# Variants of a minibinder against the bacterial nuclease RuvC

A phenylalanine that met the binder with both its backbone and its ring marked the site on RuvC, the bacterial endodeoxyribonuclease that resolves Holliday junctions. It lay in a target strand that paired with the fourth strand of a 77-residue minibinder, beside a helix and charged loops.

Target sequence: MRVLGIDPGSQSTGFGIIDHDETRYKVRAFGTIKPSRRLPFHLKLNEIARGVEEIIVAHSPDEVAIESPFYAQNIKTAIALGQVRGAVLVAVASTGRPLAEYSALEIKKAVTGYGQAEKQQVNTMVKALLNVEEEVETDASDALAAAICHLNTRMFQKSVEESAAGGKR

Starting binder sequence: KIKLRLVKEDDLYYTYEAEIPAEDADYAEDVIDLDDTSQYEFDDGNTNPPSVYYLIFEYDDDGEREYIILIIRIKKQ

A model of the two together, with the target as the first chain:
């Protein structure tokens, strides 16, 4: 199963692609989409959406995972992030790929076992889980973390479904 | 200067690529300024400002070899 994780951001949108083949995560790709700072905001959104579509076409993920909206202290930041997130959602929908959303708490718990983990702890655990030695930009590691969370959730849901079906028979 | 090769052209964009050596990857992420066009040299002589770039780490099917790819898109006209 191949999952694409996305971490939306207006200056940098992170992505990460992980294969899971029964026993291990295998990182396929990760990186960032960075619109020019000179672009008007609506054109930044267009570049991000187009970038997400191109990544989906190039890597053919089975499913996409994204972080749910988080409450921001600054209203301008919350609105801008919501707009970027909206552009990403539309891009994913246009490809017909299933989308799942996870809270920051769910993602941190899935990666570190602790929901109040700091961003650096998440980055470190993502690198350890995927056996990545290179430095990973925070936006890319957050995207990979969302993908790991989704894979863990799917594996747990499948295990519960198999146990329930076997028990009911 | 980072030298980029034209790899794709569609109705709206030119797309350029450069492979970045792994030893330069962290440096590239810290110092790449998309708006500073003096950092780039495009093999077709294009001087138009970039609209977006990607920094991508990719792995082969064995997970053994990685590539660091800088992709830059420049809007036509």
């Amino acid at each position: 199963m191949r999952v694409l994780g996305i971490d939306p951001g207006s200056q940098s949108t992170g992505f990460g692609i992980i294969d899971h083949d029964e026993t291990r995560y295998k990182v396929r790709a990760f990186g960032t989409i960075k619109p020019s700072r000179r672009l008007p905001f609506h054109l930044k959104l267009n570049e991000i959406a187009r970038g997400v579509e191109e990544i989906i076409v190039a890597h053919s993920p089975d499913e996409v995972a994204i972080e749910s909206p988080f409450y921001a202290q600054n209203i301008k930041t919350a609105i801008a992030l919501g707009q970027v997130r909206g552009a990403v959602l539309v891009a994913v929908a246009s490809t017909g790929r299933p989308l799942a959303e996870y809270s920051a708490l769910e993602i941190k718990k899935a990666v570190t076992g602790y929901g109040q983990a700091e961003k650096q702890q998440v980055n470190t655990m993502v690198k350890a889980l995927l056996n990545v030695e290179e430095e990973v930009e925070t936006d890319a590691s957050d995207a990979l973390a969302a993908a790991i969370c989704h894979l863990n959730t799917r594996m747990f849901q499948k295990s519960v479904e198999e146990s329930a079906a076997g028990g009911k028979r | 200067k980072i030298k980029l090769r034209l790899v794709k052209e569609d109705d709206l964009y030119y797309t350029y690529e450069a492979e970045i050596p792994a030893e330069d990857a962290d440096y590239a992420e810290d110092v790449i300024d998309l708006d500073d066009t003096s950092q780039y040299e495009f093999d077709d002589g294009n001087t138009n400002p970039p609209s977006v770039y990607y920094l991508i780490f990719e792995y082969d099917d064995d997970g053994e070899r990685e590539y660091i790819i800088l992709i830059i898109r420049i809007k036509k006209q």

All structures and binding effects described here were model predictions, and experiments might show something different.

## The paired strand and its flanks

Introduced together into the starting binder, Ser51→Asn, Tyr53→Ala and Tyr59→Phe were a large setback for predicted binding. The original residues had formed backbone hydrogen bonds with target Ser36, Lys34 and Arg28, respectively. Binder Ser51 had also hydrogen-bonded to target Glu47, and binder Tyr59 to target Glu134, through a side chain whose hydroxyl phenylalanine lacks. The candidate could not be placed reliably on the target, and no single edit could be blamed.

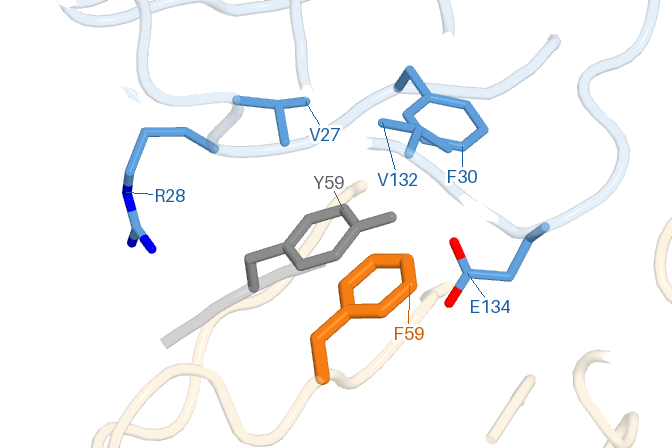
Binder Tyr59→Phe is overlaid on the earlier pose, with the old side chain in gray, the new one in orange, and target Val27, Arg28, Phe30, Val132 and Glu134 in blue. Throughout, dashed lines are the polar contacts of just the one model drawn; the discussion ignores those that don't recur across predictions.

The combination of Tyr13→Asn, Glu29→Leu and Pro50→Val greatly weakened predicted affinity for the target. Binder Tyr13 had rested against target Glu47 and Arg50 and hydrogen-bonded to the former. Binder Glu29 had sat near the like-charged target Glu137, while Pro50 only grazed target Ser36. Losing the tyrosine's contacts was one possible cause, but no dependable complex emerged and the edits were not separated.

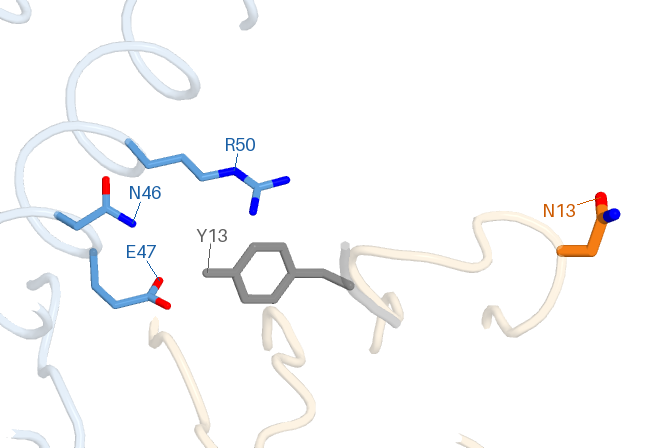
Binder Tyr13→Asn is superposed on the earlier pose beside target Asn46, Glu47 and Arg50.

For the candidate carrying Asp61→Ser, the computed verdict was neutral for binding. The aspartate, in a binder loop, had formed a salt bridge with target Arg28, whereas serine only brushed target Lys26 and Arg28. That charge pair apparently contributed little, and the edit was not kept.

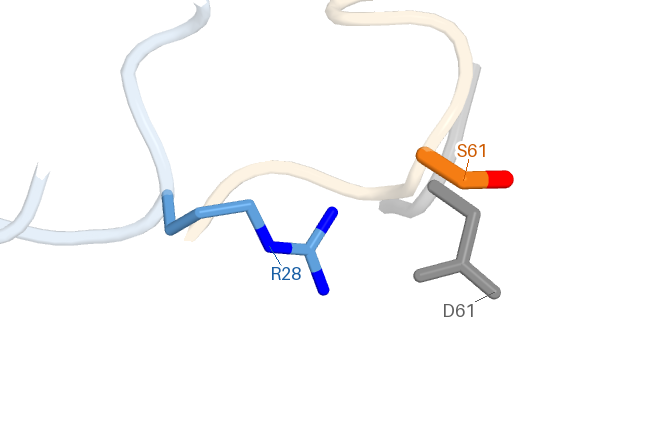
Binder Asp61→Ser is shown with target Arg28.

Predicted affinity after Asp10→Trp was sharply reduced. This binder loop aspartate had paired with Arg50 on the target helix, and with tryptophan in its place the binder had no well-defined position. The lost charge, the added bulk or both may have been responsible. The starting design remained the running best.

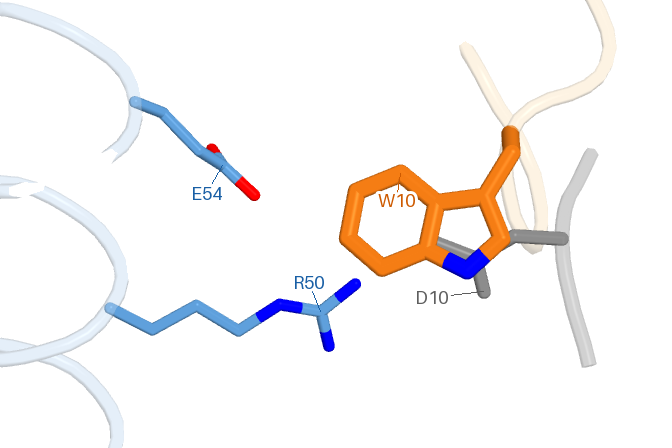
Binder Asp10→Trp is laid onto the earlier pose near target Arg50 and Glu54.

## The middle of the strand and the binder helix

Introduced into the binder's pairing strand, Tyr54→Ile was a large improvement for predicted binding. Tyrosine had lain against target Ile33 and Gly51 and hydrogen-bonded to target Glu54, while isoleucine kept only the contact with Ile33. Elsewhere, binder Ser51 gained contact with target Leu39, although other interactions lapsed, including the salt bridge from binder Asp33 to target Arg37. A compact, β-branched side chain favors strand geometry and may have fitted this nonpolar spot more comfortably. This candidate became the running best.

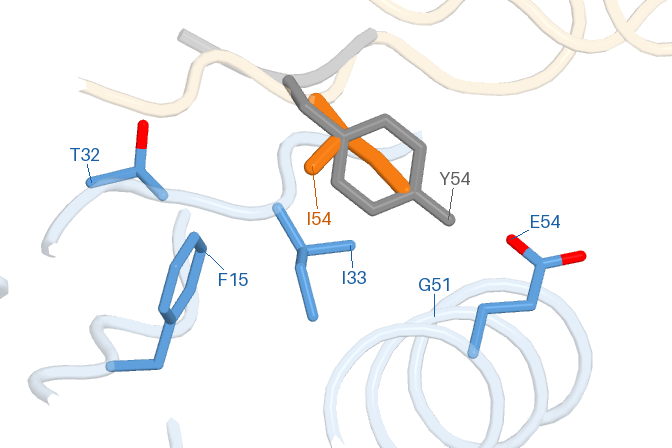
Binder Tyr54→Ile is shown among target Phe15, Thr32, Ile33, Gly51 and Glu54.

The edit Tyr27→His left modelled affinity about as it was. In the running best, this tyrosine on the binder helix had leaned on target Glu135, whereas histidine made no lasting contact. The interaction seemed dispensable, and the edit was not carried forward.

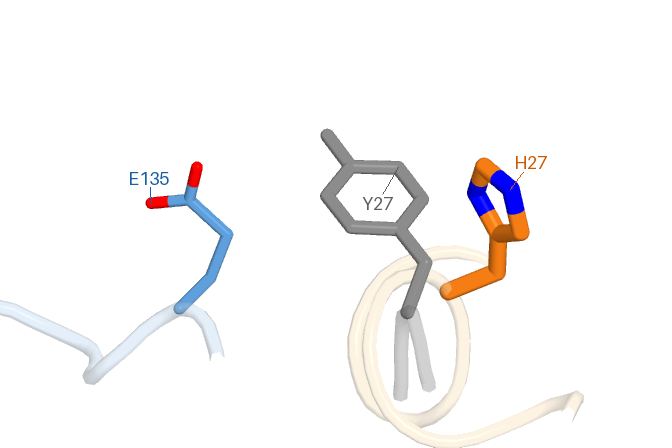
Binder Tyr27→His is shown with target Glu135.

The verdict on Val52→Asp was strongly destabilizing for predicted binding. Valine, in the pairing strand, had nestled against target Pro35 and Glu47. Aspartate lost the proline contact and set a negative charge beside Glu47, whose hydrogen bond with binder Ser51 also disappeared. Repulsion and poorer nonpolar packing probably outweighed the contacts gained elsewhere, so valine stayed.

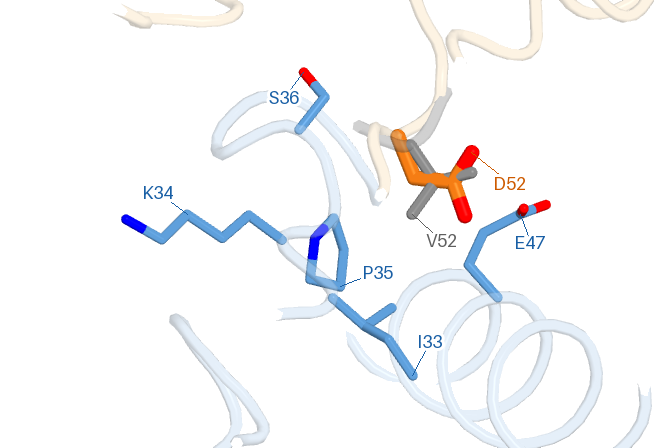
Binder Val52→Asp is shown near target Ile33, Lys34, Pro35, Ser36 and Glu47.

Expected affinity after Ile56→Leu was essentially unchanged. Both side chains reached from the pairing strand to target Phe15, suggesting that either aliphatic shape could cover the ring. A few contacts shifted elsewhere without a net benefit, and isoleucine was retained.

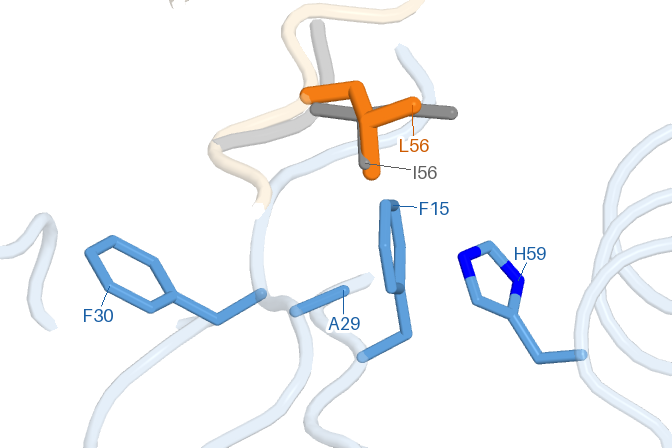
Binder Ile56→Leu is shown with target Phe15, Ala29, Phe30 and His59.

## The two ends of the paired strand

Introduced into the running best, Thr15→Ile, Glu58→Ile and Tyr59→Trp were a setback for predicted binding. Binder position 15 had no persistent target contact before or after. Isoleucine at position 58 gave up the glutamate's hydrogen bond to target His59 and scarcely reached the surface. Tryptophan at position 59 still covered target Val27, Arg28 and Phe30 and extended to Val132 and Glu134, but lost the hydrogen bond to Glu134. The missing polar contacts may have mattered more than the broader packing, though no edit was tested alone and none was kept.

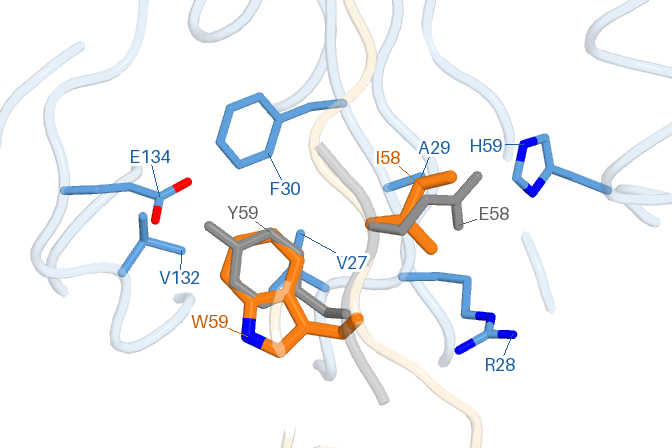
Binder Tyr59→Trp and Glu58→Ile are shown with target residues including Arg28, Phe30, His59 and Glu134.

The edit Val52→Tyr severely weakened computed affinity. Tyrosine preserved valine's contacts with target Pro35 and Glu47 and added Ile33. However, target Glu47 lost its hydrogen bond with binder Ser51 and its salt bridge with binder Arg73, perhaps because the large ring crowded its neighbors. Together with the aspartate result, this suggested a need for a small nonpolar residue, and valine again stayed.

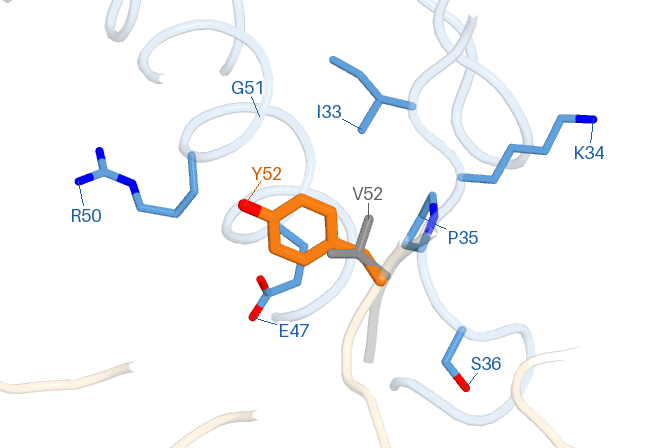
Binder Val52→Tyr is shown among target residues including Ile33, Pro35, Glu47 and Arg50.

For the candidate combining Asp35→Glu, Ser51→Asn and Tyr53→Ala, the predicted verdict was stabilizing for binding. Binder Asp35 had made no sustained contact in the running best, but the longer glutamate reached from its loop to hydrogen-bond with target Ser36 and the backbone of Arg37. Binder Asn51 kept serine's interactions and added packing against target Glu47, while Ala53 preserved the backbone bond to target Lys34. All three edits entered the running best, with their individual shares unknown. Two had also appeared in the first candidate, which cast some suspicion on Tyr59→Phe there, although the surrounding sequence differed.

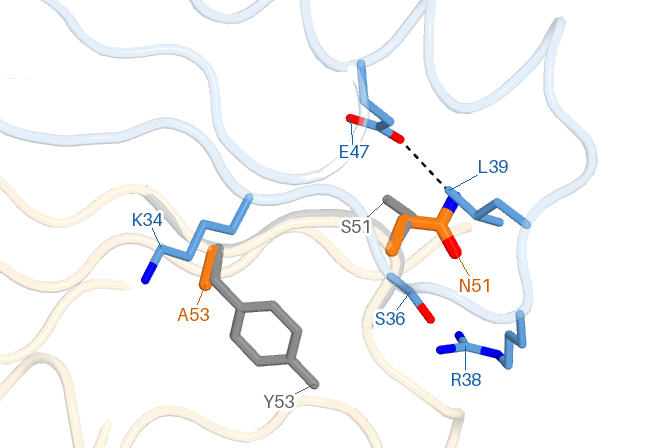
Binder Ser51→Asn and Tyr53→Ala are shown with target Lys34, Ser36, Arg38, Leu39 and Glu47.

## The charged rim

Predicted affinity after Arg65→Leu was improved. The binder loop arginine had formed a salt bridge with target Glu134, and leucine lay against the same residue instead. New packing also appeared between binder Ala25 and target Glu134, binder Ile56 and target Ile55, and binder Glu58 and target His59. Exposed salt bridges often yield little because water competes for both charges, so closer packing may have been worth more. The edit was carried forward.

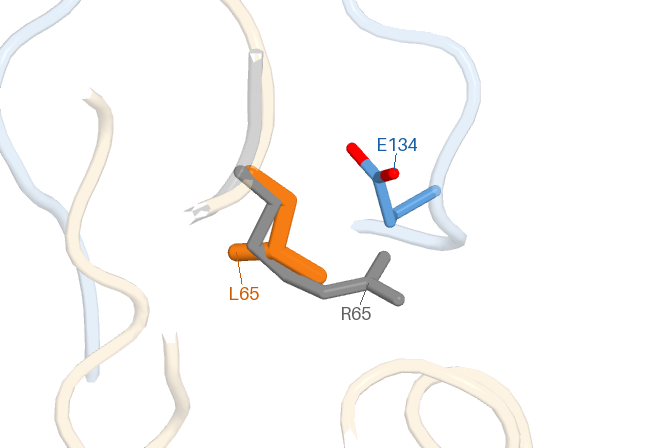
Binder Arg65→Leu is shown with target Glu134.

Introduced at the end of the binder helix, Leu34→Asn was an improvement for modelled binding. Leucine had touched target Ser36, whereas asparagine merely skirted Arg37, so its own contacts did not explain the gain. Neighboring binder Asp33, however, acquired a salt bridge with target Lys34 and a backbone hydrogen bond to Arg37. A local adjustment may thus have offset that aspartate's new proximity to target Glu137 and the loss of some contacts elsewhere. This candidate became the running best.

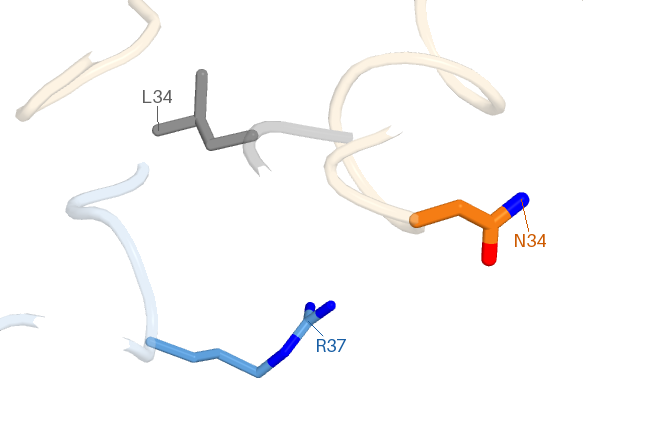
Binder Leu34→Asn is shown beside target Arg37, with the old binder laid onto the new pose.

At the same position, Asn34→Met weakened predicted affinity. Methionine found no stable partner, binder Asp33 lost its backbone bond to target Arg37, and binder Glu35 lost its hold on target Ser36. Since asparagine outperformed both leucine and methionine, a short polar residue seemed to support these neighbors better than a larger hydrophobic one. Asparagine was retained.

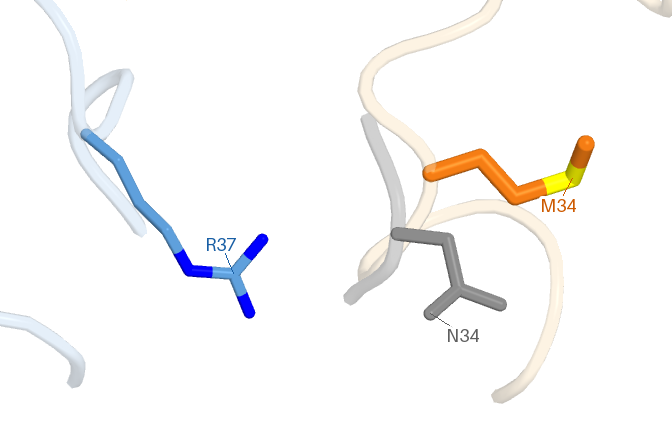
Binder Asn34→Met is shown with target Arg37.

The verdict on Asp33→Leu, Glu58→Asp and Arg73→Asp together was strongly destabilizing for predicted binding. Binder Asp33 had engaged target Lys34 and Arg37, and binder Glu58 had hydrogen-bonded to target His59. Arg73, in the binder's fifth strand, had formed salt bridges with target Glu47 and Glu54, which an aspartate would be expected to repel. No trustworthy arrangement of the complex was obtained, so the cause remained unassigned, and the edits were set aside.

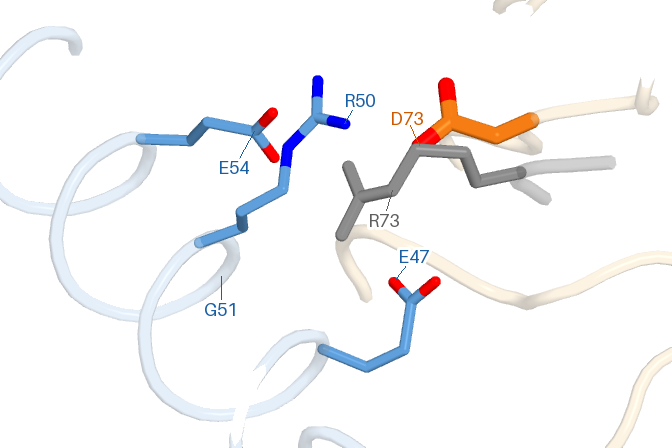
Binder Arg73→Asp is superposed on the earlier pose near target Glu47, Arg50, Gly51 and Glu54.

## The whole interface

The best design overall carried Leu34→Asn, Asp35→Glu, Ser51→Asn, Tyr53→Ala, Tyr54→Ile and Arg65→Leu, and was predicted to bind far better than the start.

Final binder sequence: KIKLRLVKEDDLYYTYEAEIPAEDADYAEDVIDNEDTSQYEFDDGNTNPPNVAILIFEYDDDGELEYIILIIRIKKQ

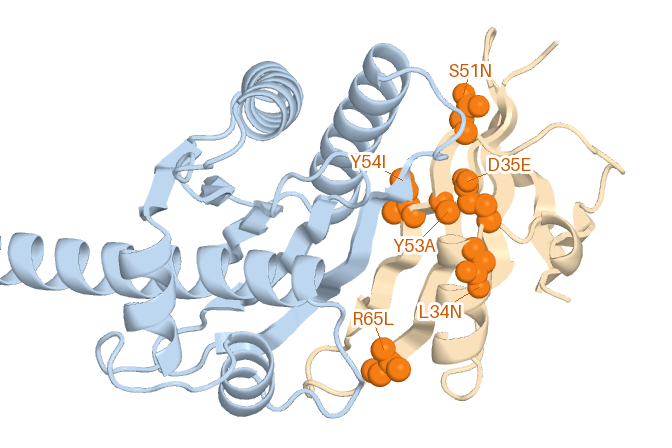
The final complex is shown with the target in pale blue, the binder in pale orange and the side chains that differ from the start as orange spheres.

The predictions favored a binder strand whose positions 51, 53, 55, 57 and 59 paired through the backbone with the target stretch from Ser36 to Arg28. Between them, compact aliphatic side chains suited target Pro35, Ile33 and Phe15: valine at binder position 52, isoleucine at 54, and isoleucine or leucine at 56. The best design also retained aromatic Phe57 and Tyr59 over target Phe30.

Around this core, the favored binder set Asp10 against target Arg50, Arg73 against target Glu47 and Glu54, Glu58 against target His59, and Asp33 and Glu35 against the target's basic stretch, although most of these were edited only in combination. Asparagine was preferred at binder position 34 and leucine at 65. The predictions argued against an acidic or bulky residue at 52, tyrosine at 54, larger hydrophobic residues at 34, and tryptophan in place of the acid at 10.